# Fitting a nanobody to signal peptidase I

The target, bacterial signal peptidase I (possibly one domain of it): MQIETGNAGKLDTNGTGWFLGFSEWTRSGEDGAGSLRYMPVDCRSHGLCMKWMVHPAGDPRGIDKPVSEGRTMSILIGSGRFRIVFSESKDFPPEATREIVLSDSGDFATWGEGIYHRYAVDAGCTVLTLRWIPDER

The starting nanobody: EVQLVESGGGLVQPGRSLTLSCAASGFTFSTYVVGWYRQAPGKQRELVAAIYGEGIYYADSVKGRFTISRDNAKNSIYLQMNSLRPEDTALYYCAAMDVTTLEGYWGQGTQVTVSS

Modelled complex:
Amino acid sequence: MQIETGNAGKLDTNGTGWFLGFSEWTRSGEDGAGSLRYMPVDCRSHGLCMKWMVHPAGDPRGIDKPVSEGRTMSILIGSGRFRIVFSESKDFPPEATREIVLSDSGDFATWGEGIYHRYAVDAGCTVLTLRWIPDER
Amino acid sequence: EVQLVESGGGLVQPGRSLTLSCAASGFTFSTYVVGWYRQAPGKQRELVAAIYGEGIYYADSVKGRFTISRDNAKNSIYLQMNSLRPEDTALYYCAAMDVTTLEGYWGQGTQVTVSS
Repeated sequence: MQIETGNAGKLDTNGTGWFLGFSEWTRSGEDGAGSLRYMPVDCRSHGLCMKWMVHPAGDPRGIDKPVSEGRTMSILIGSGRFRIVFSESKDFPPEATREIVLSDSGDFATWGEGIYHRYAVDAGCTVLTLRWIPDER
Repeated sequence: EVQLVESGGGLVQPGRSLTLSCAASGFTFSTYVVGWYRQAPGKQRELVAAIYGEGIYYADSVKGRFTISRDNAKNSIYLQMNSLRPEDTALYYCAAMDVTTLEGYWGQGTQVTVSS
């Protein structure tokens, strides 16, 4: 199960700030290790949508989340504490479950199709979520 | 062993009321988000109402008509459904999630049918 995490303000973008994109503008020029760019080689996708959600502490909406089509990225706006668990199984067996905590502004998690998640909100926060469907090749 | 058992579903006429109950065993509610979900035929399951601590959430479609409550001494939660409409027809599930571990539990569901 591949869950990628990071902080949007700390990624090595070669000074551009572009870290996610679907066009030539967001390609960064350097080959090699150390550059974290979340971008398919052919950045063609469809079905882009975005959700801005204000979460109070204790927000109960995280108990049951549908499995998304395509790829999802959630980014914390401002500080807070947003805990997410991920699994390829709807039953979340401990050996196949991964927990991620978003707490600092710009902290993100991104995951692909077929991954279940639940969340709890320990301290109120705002989460921007992007979802898109990569084009088939 | 964790179990959630729903009761109180049935067939009612529009405008009437029902109370759903969910009894929990094998845990206590103090560290859990607990709530009610529903699924109508051909639709995705949706959150209806939930409690964590003193926080209460309602879906927009039921706000003002439904009331969720919790009785910690009886280890139970309730959904009072007033002014029922045909679109409230669904299988209603009790659900709980431990906020420490994020483990979730579901009941088997109780059918509510609103029809004239």

The site has two parts. A target loop around P60, R61, I63 and D64 meets all three of the nanobody's binding loops (CDRs) and part of its framework. Beside it, target strands carrying R83, V85 and R118 to A120 meet CDR3. Residues are numbered sequentially along each chain, without an antibody scheme.

Every structure and binding outcome here comes from prediction, and nothing has been measured. Each trial makes one change to the incumbent, the best design so far, and is compared with it.

## Side chains across the three CDRs

Q: What does G104->W do in the nanobody's CDR3?

A: The variant is predicted to bind worse. Glycine only grazes target R118, and with tryptophan there is no reliable model of the complex. The large, rigid ring may be hard to accommodate.

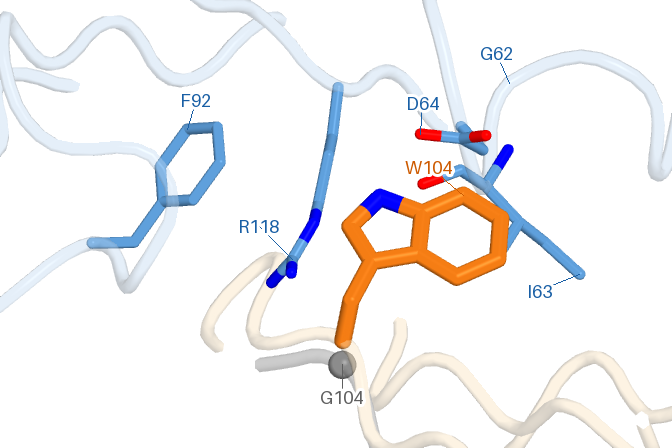
G104->W laid onto the earlier pose, with the old side chain gray, the new one orange and target residues, including I63, D64 and R118, blue. Only one of the repeated predictions is pictured each time, with dashes for its possible hydrogen bonds; some don't hold up in repeat predictions, and the text doesn't count them.

Q: How does V33->Y fare in CDR1?

A: It ranks worse. Valine rests against target P60 and I63, a good nonpolar match. The tyrosine variant cannot be placed confidently, perhaps because its ring crowds that patch.

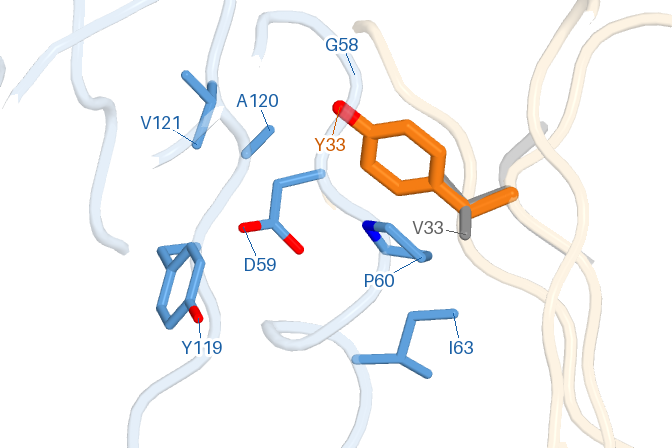
V33->Y, with target residues including P60, I63 and Y119.

Q: What about Y57->L in CDR2?

A: Predicted binding is weaker. Tyrosine lies against target P60 and R61, and aromatic faces often pair well with proline and arginine. Leucine lacks such a face, though its uncertain pose leaves that explanation tentative.

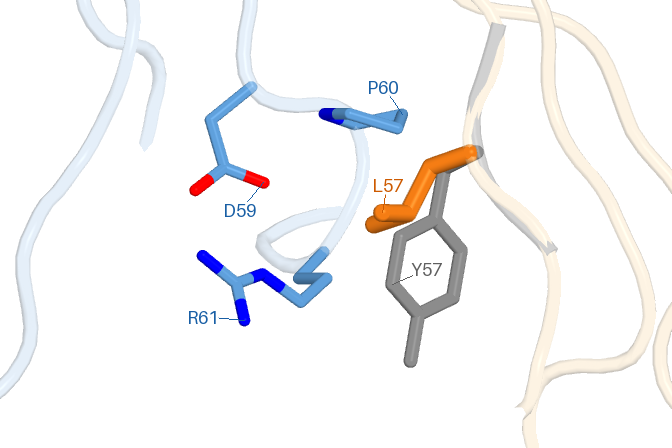
Y57->L laid onto the earlier pose, beside target D59, P60 and R61.

Q: What follows from L102->Q in CDR3?

A: Predicted affinity decreases. Leucine nestles among target R83, V85, Y119 and A120, while its backbone hydrogen-bonds to target R118. Glutamine gives no dependable pose, and its polar amide probably suits this packing role poorly.

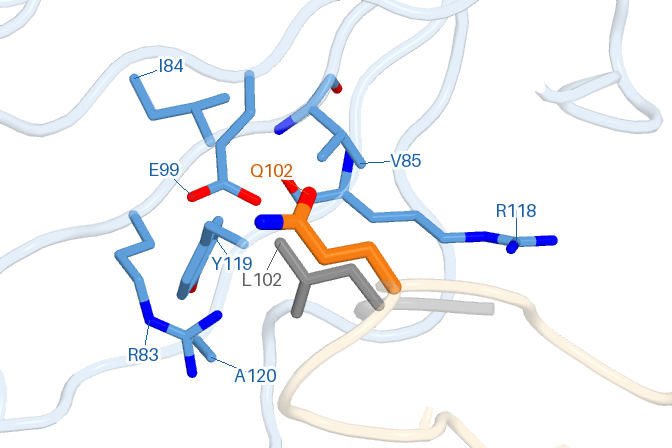
L102->Q laid onto the earlier pose, with target residues including R83, V85, Y119 and A120.

Q: How does T100->P, also in CDR3, compare?

A: It is predicted to bind better and becomes the incumbent. Threonine and proline both make a backbone hydrogen bond to target R83, so the contacts do not explain the gain. Proline restricts backbone motion and may hold the loop in a useful shape.

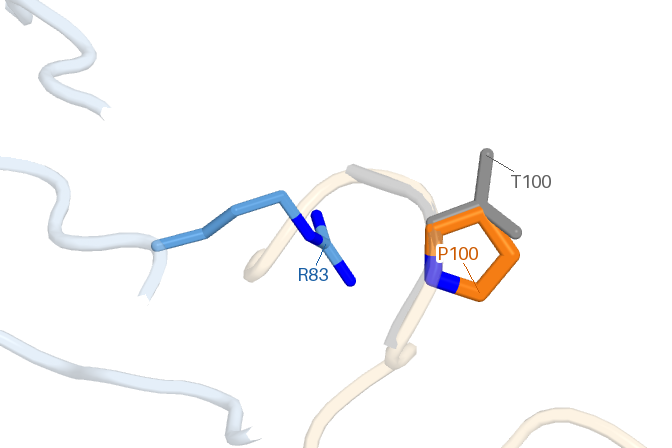
T100->P beside target R83.

Q: With P100 carried forward, what does V33->E do in CDR1?

A: Predicted binding is far weaker. Valine's packing on target P60 and I63 gives way to an uncertain pose. Burying a carboxylate against those nonpolar side chains would probably be costly, since it must shed water to fit.

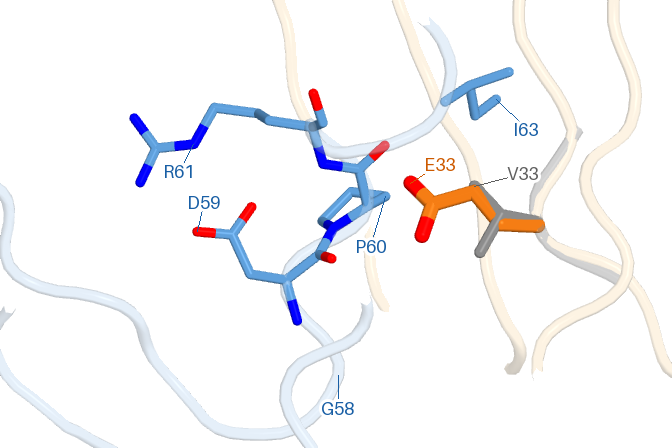
V33->E laid onto the earlier pose, with target residues including D59, P60 and I63.

Q: What happens with G104->K in CDR3?

A: This variant ranks far worse. Glycine sits just within reach of target R118, so lysine could bring two positive charges together. Without a trustworthy pose, that repulsion remains an inference.

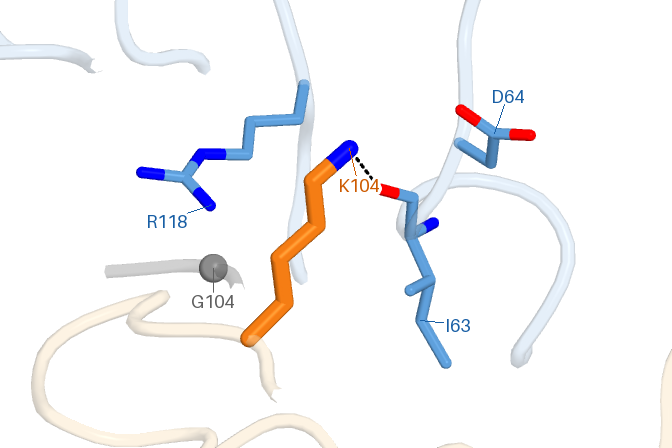
G104->K with target I63, D64 and R118.

Q: Where does Y57->I in CDR2 leave the design?

A: It is expected to be a weaker binder. The incumbent's tyrosine leans on target R61, whereas the isoleucine variant has no convincing placement. As with leucine, a branched side chain seems a poor substitute for the flat ring.

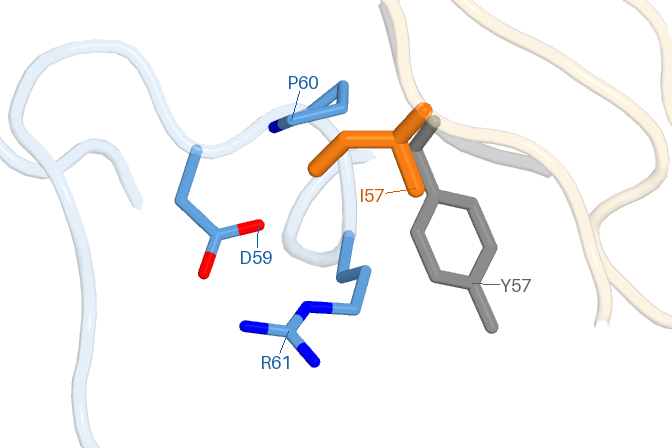
Y57->I with target D59, P60 and R61.

## CDR3 at the edge of the interface

Q: What is the effect of E103->P?

A: Predicted affinity decreases sharply. Glutamate only brushes target R118, too little contact to explain the drop, and the variant's pose is unresolved. Proline may distort the backbone next to the nanobody's closely packed L102.

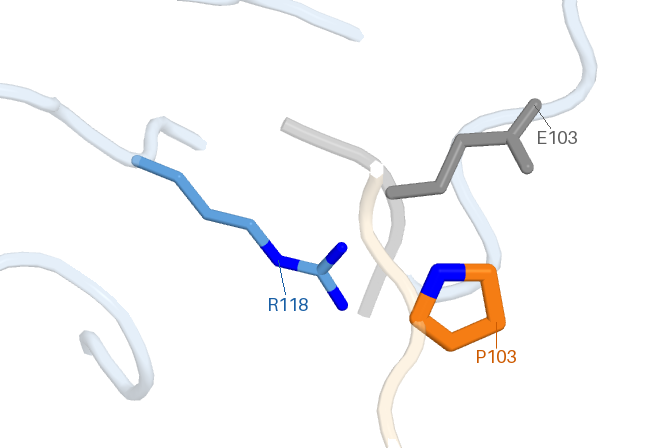
E103->P beside target R118.

Q: And T101->Y?

A: The design is predicted to bind far worse. Threonine has no lasting contact with the target, and tyrosine yields no reliable complex. The contacts offer no explanation, although a bulky ring might alter how CDR3 folds.

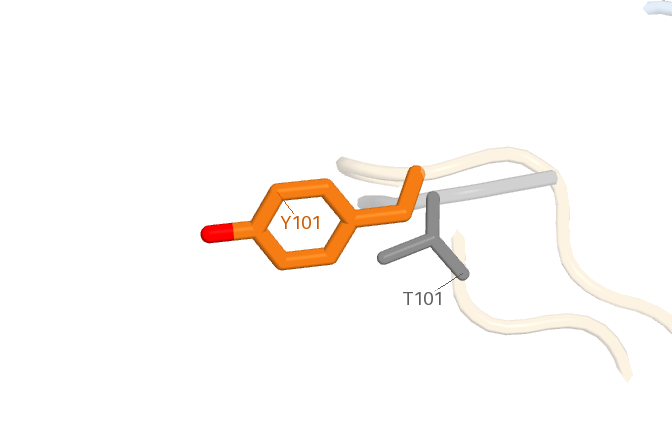
T101->Y, with no target residue close enough to draw.

Q: How does G104->L fare?

A: It ranks about the same, so the incumbent keeps glycine. Where glycine skims target R118, leucine settles against both that residue and target I63.

Other contacts shift too. Nanobody Y37 moves its hydrogen bond from the backbone of target D64 to that of P60, nanobody M97 trades target R118 for A120, and nanobody Y52 picks up target A57. Gains and losses may cancel. Being uncharged and smaller than tryptophan could be why leucine is tolerated.

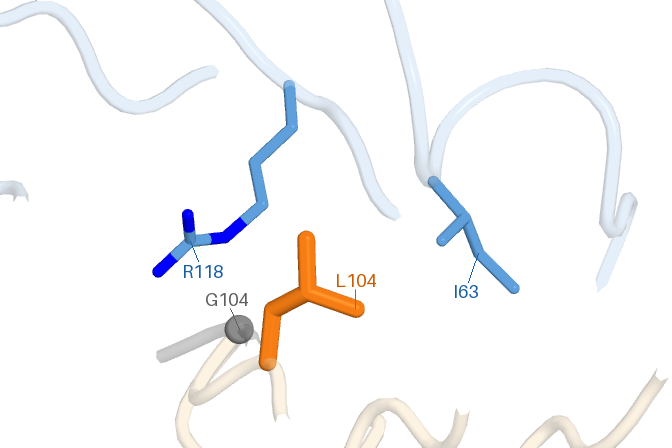
G104->L with target I63 and R118.

## CDR2 and the target loop

Q: What does I51->T do?

A: Predicted binding is far stronger, and this variant, which retains P100, becomes the incumbent. Both side chains make only glancing contact with target P60, so direct contacts do not account for the result. The smaller, more polar threonine may influence how CDR2 sits.

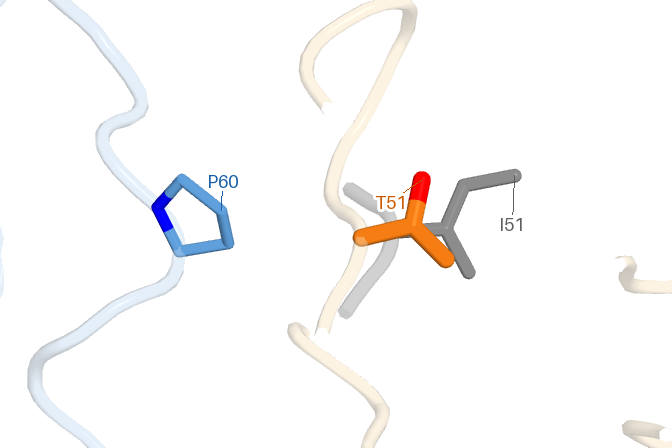
I51->T beside target P60.

Q: At the same position, how does T51->R compare?

A: Predicted affinity is essentially unchanged, and threonine stays. Arginine, like threonine, scarcely reaches target P60. Small size therefore seems unnecessary here, and polarity may be the useful feature the two share.

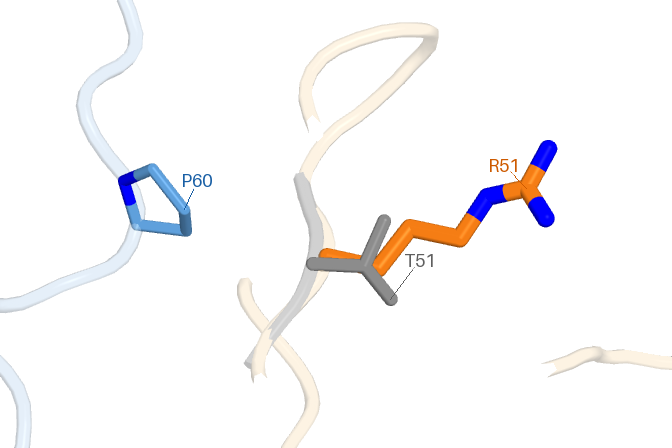
T51->R beside target P60.

Q: What does Y57->L do now that the nanobody carries T51 and P100?

A: It ranks far worse. Tyrosine contacts target R61, and leucine contacts both target P60 and R61, but nanobody L47 loses its packing against R61. The ring may help position that arginine against the framework. Touching an extra residue does not guarantee a better fit.

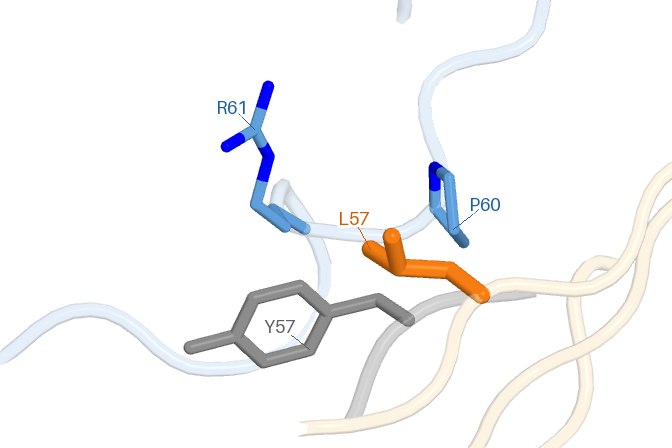
Y57->L with target P60 and R61.

Q: What comes of T51->D?

A: The variant is expected to be a much weaker binder. Threonine's faint contact with target P60 disappears, while nanobody Y52 gains packing there, hinting at a local shift. Polarity alone is evidently not enough. Since arginine is tolerated, aspartate's negative charge may be the problem.

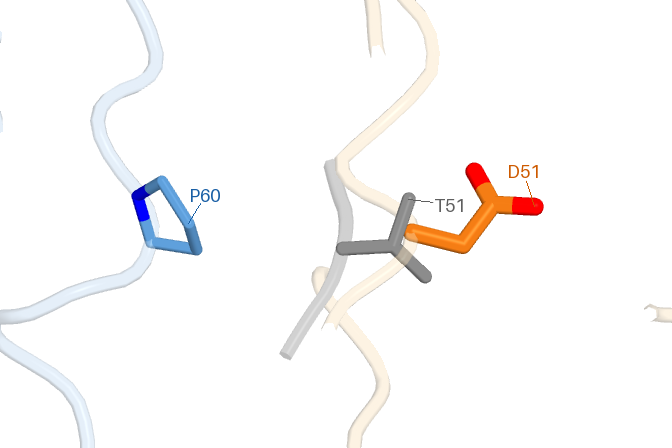
T51->D with target P60.

Q: How does G55->N fare?

A: Predicted affinity increases, making this the incumbent. Glycine has no persistent target contact, whereas asparagine hydrogen-bonds to the backbone of target A57 and G58 and rests on target P60. An amide is well suited to a loop's exposed peptide groups, and these added contacts plausibly explain the gain.

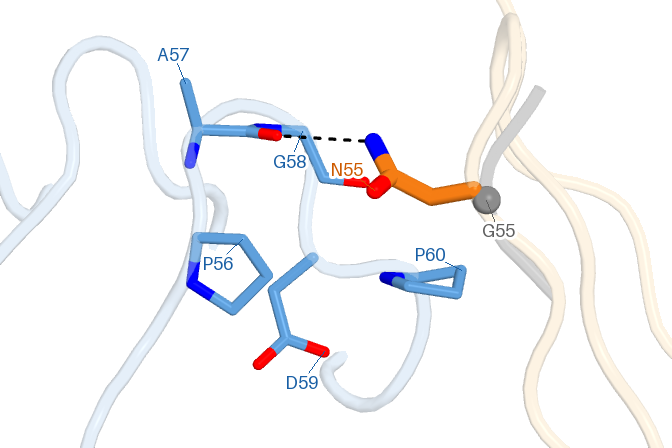
G55->N with target residues including A57, G58 and P60.

## The whole interface

The best design combines I51->T, G55->N and T100->P. It ranks far better than the start, and its interface is predicted with confidence.

Its sequence: EVQLVESGGGLVQPGRSLTLSCAASGFTFSTYVVGWYRQAPGKQRELVAATYGENIYYADSVKGRFTISRDNAKNSIYLQMNSLRPEDTALYYCAAMDVPTLEGYWGQGTQVTVSS

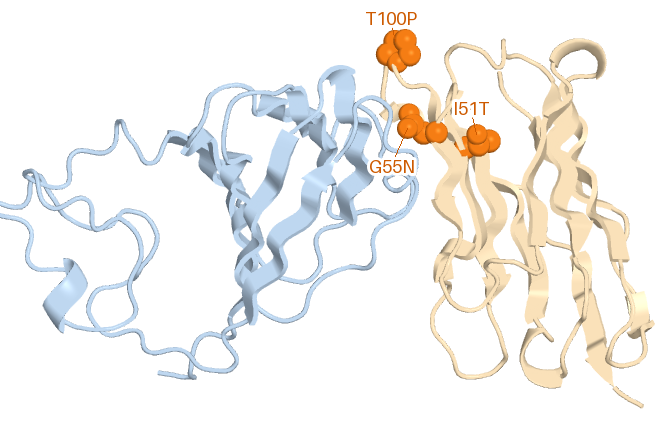
The final complex, with the target pale blue, the nanobody pale orange and side chains that differ from the start as orange spheres.

Against the target loop, the predictions favor compact nonpolar packing with polar contacts around it. Nanobody V33 covers target P60 and I63, supported by nanobody A50, A95 and M97. In CDR2, aromatic Y52 and Y57 meet target G58 and R61 respectively, and N55 supplies an amide for the target's backbone. The framework also takes part, though no trial varies these contacts: its Y37 and W106 lie against target D64, its R45 forms a salt bridge with that aspartate, and its L47 meets target R61.

Against the strands, the predictions favor a hydrophobic leucine at nanobody position 102 and proline over threonine at 100, with CDR3 backbone hydrogen bonds to target R83 and R118. Nanobody positions with little direct contact matter as well. Threonine or arginine ranks best at 51, and either glycine or leucine serves at 104.

On the nanobody, the predictions argue against tyrosine or glutamate at 33, isoleucine or aspartate at 51, and branched aliphatic replacements for Y57. In CDR3, they disfavor tyrosine at 101, glutamine at 102, proline at 103, and tryptophan or lysine at 104.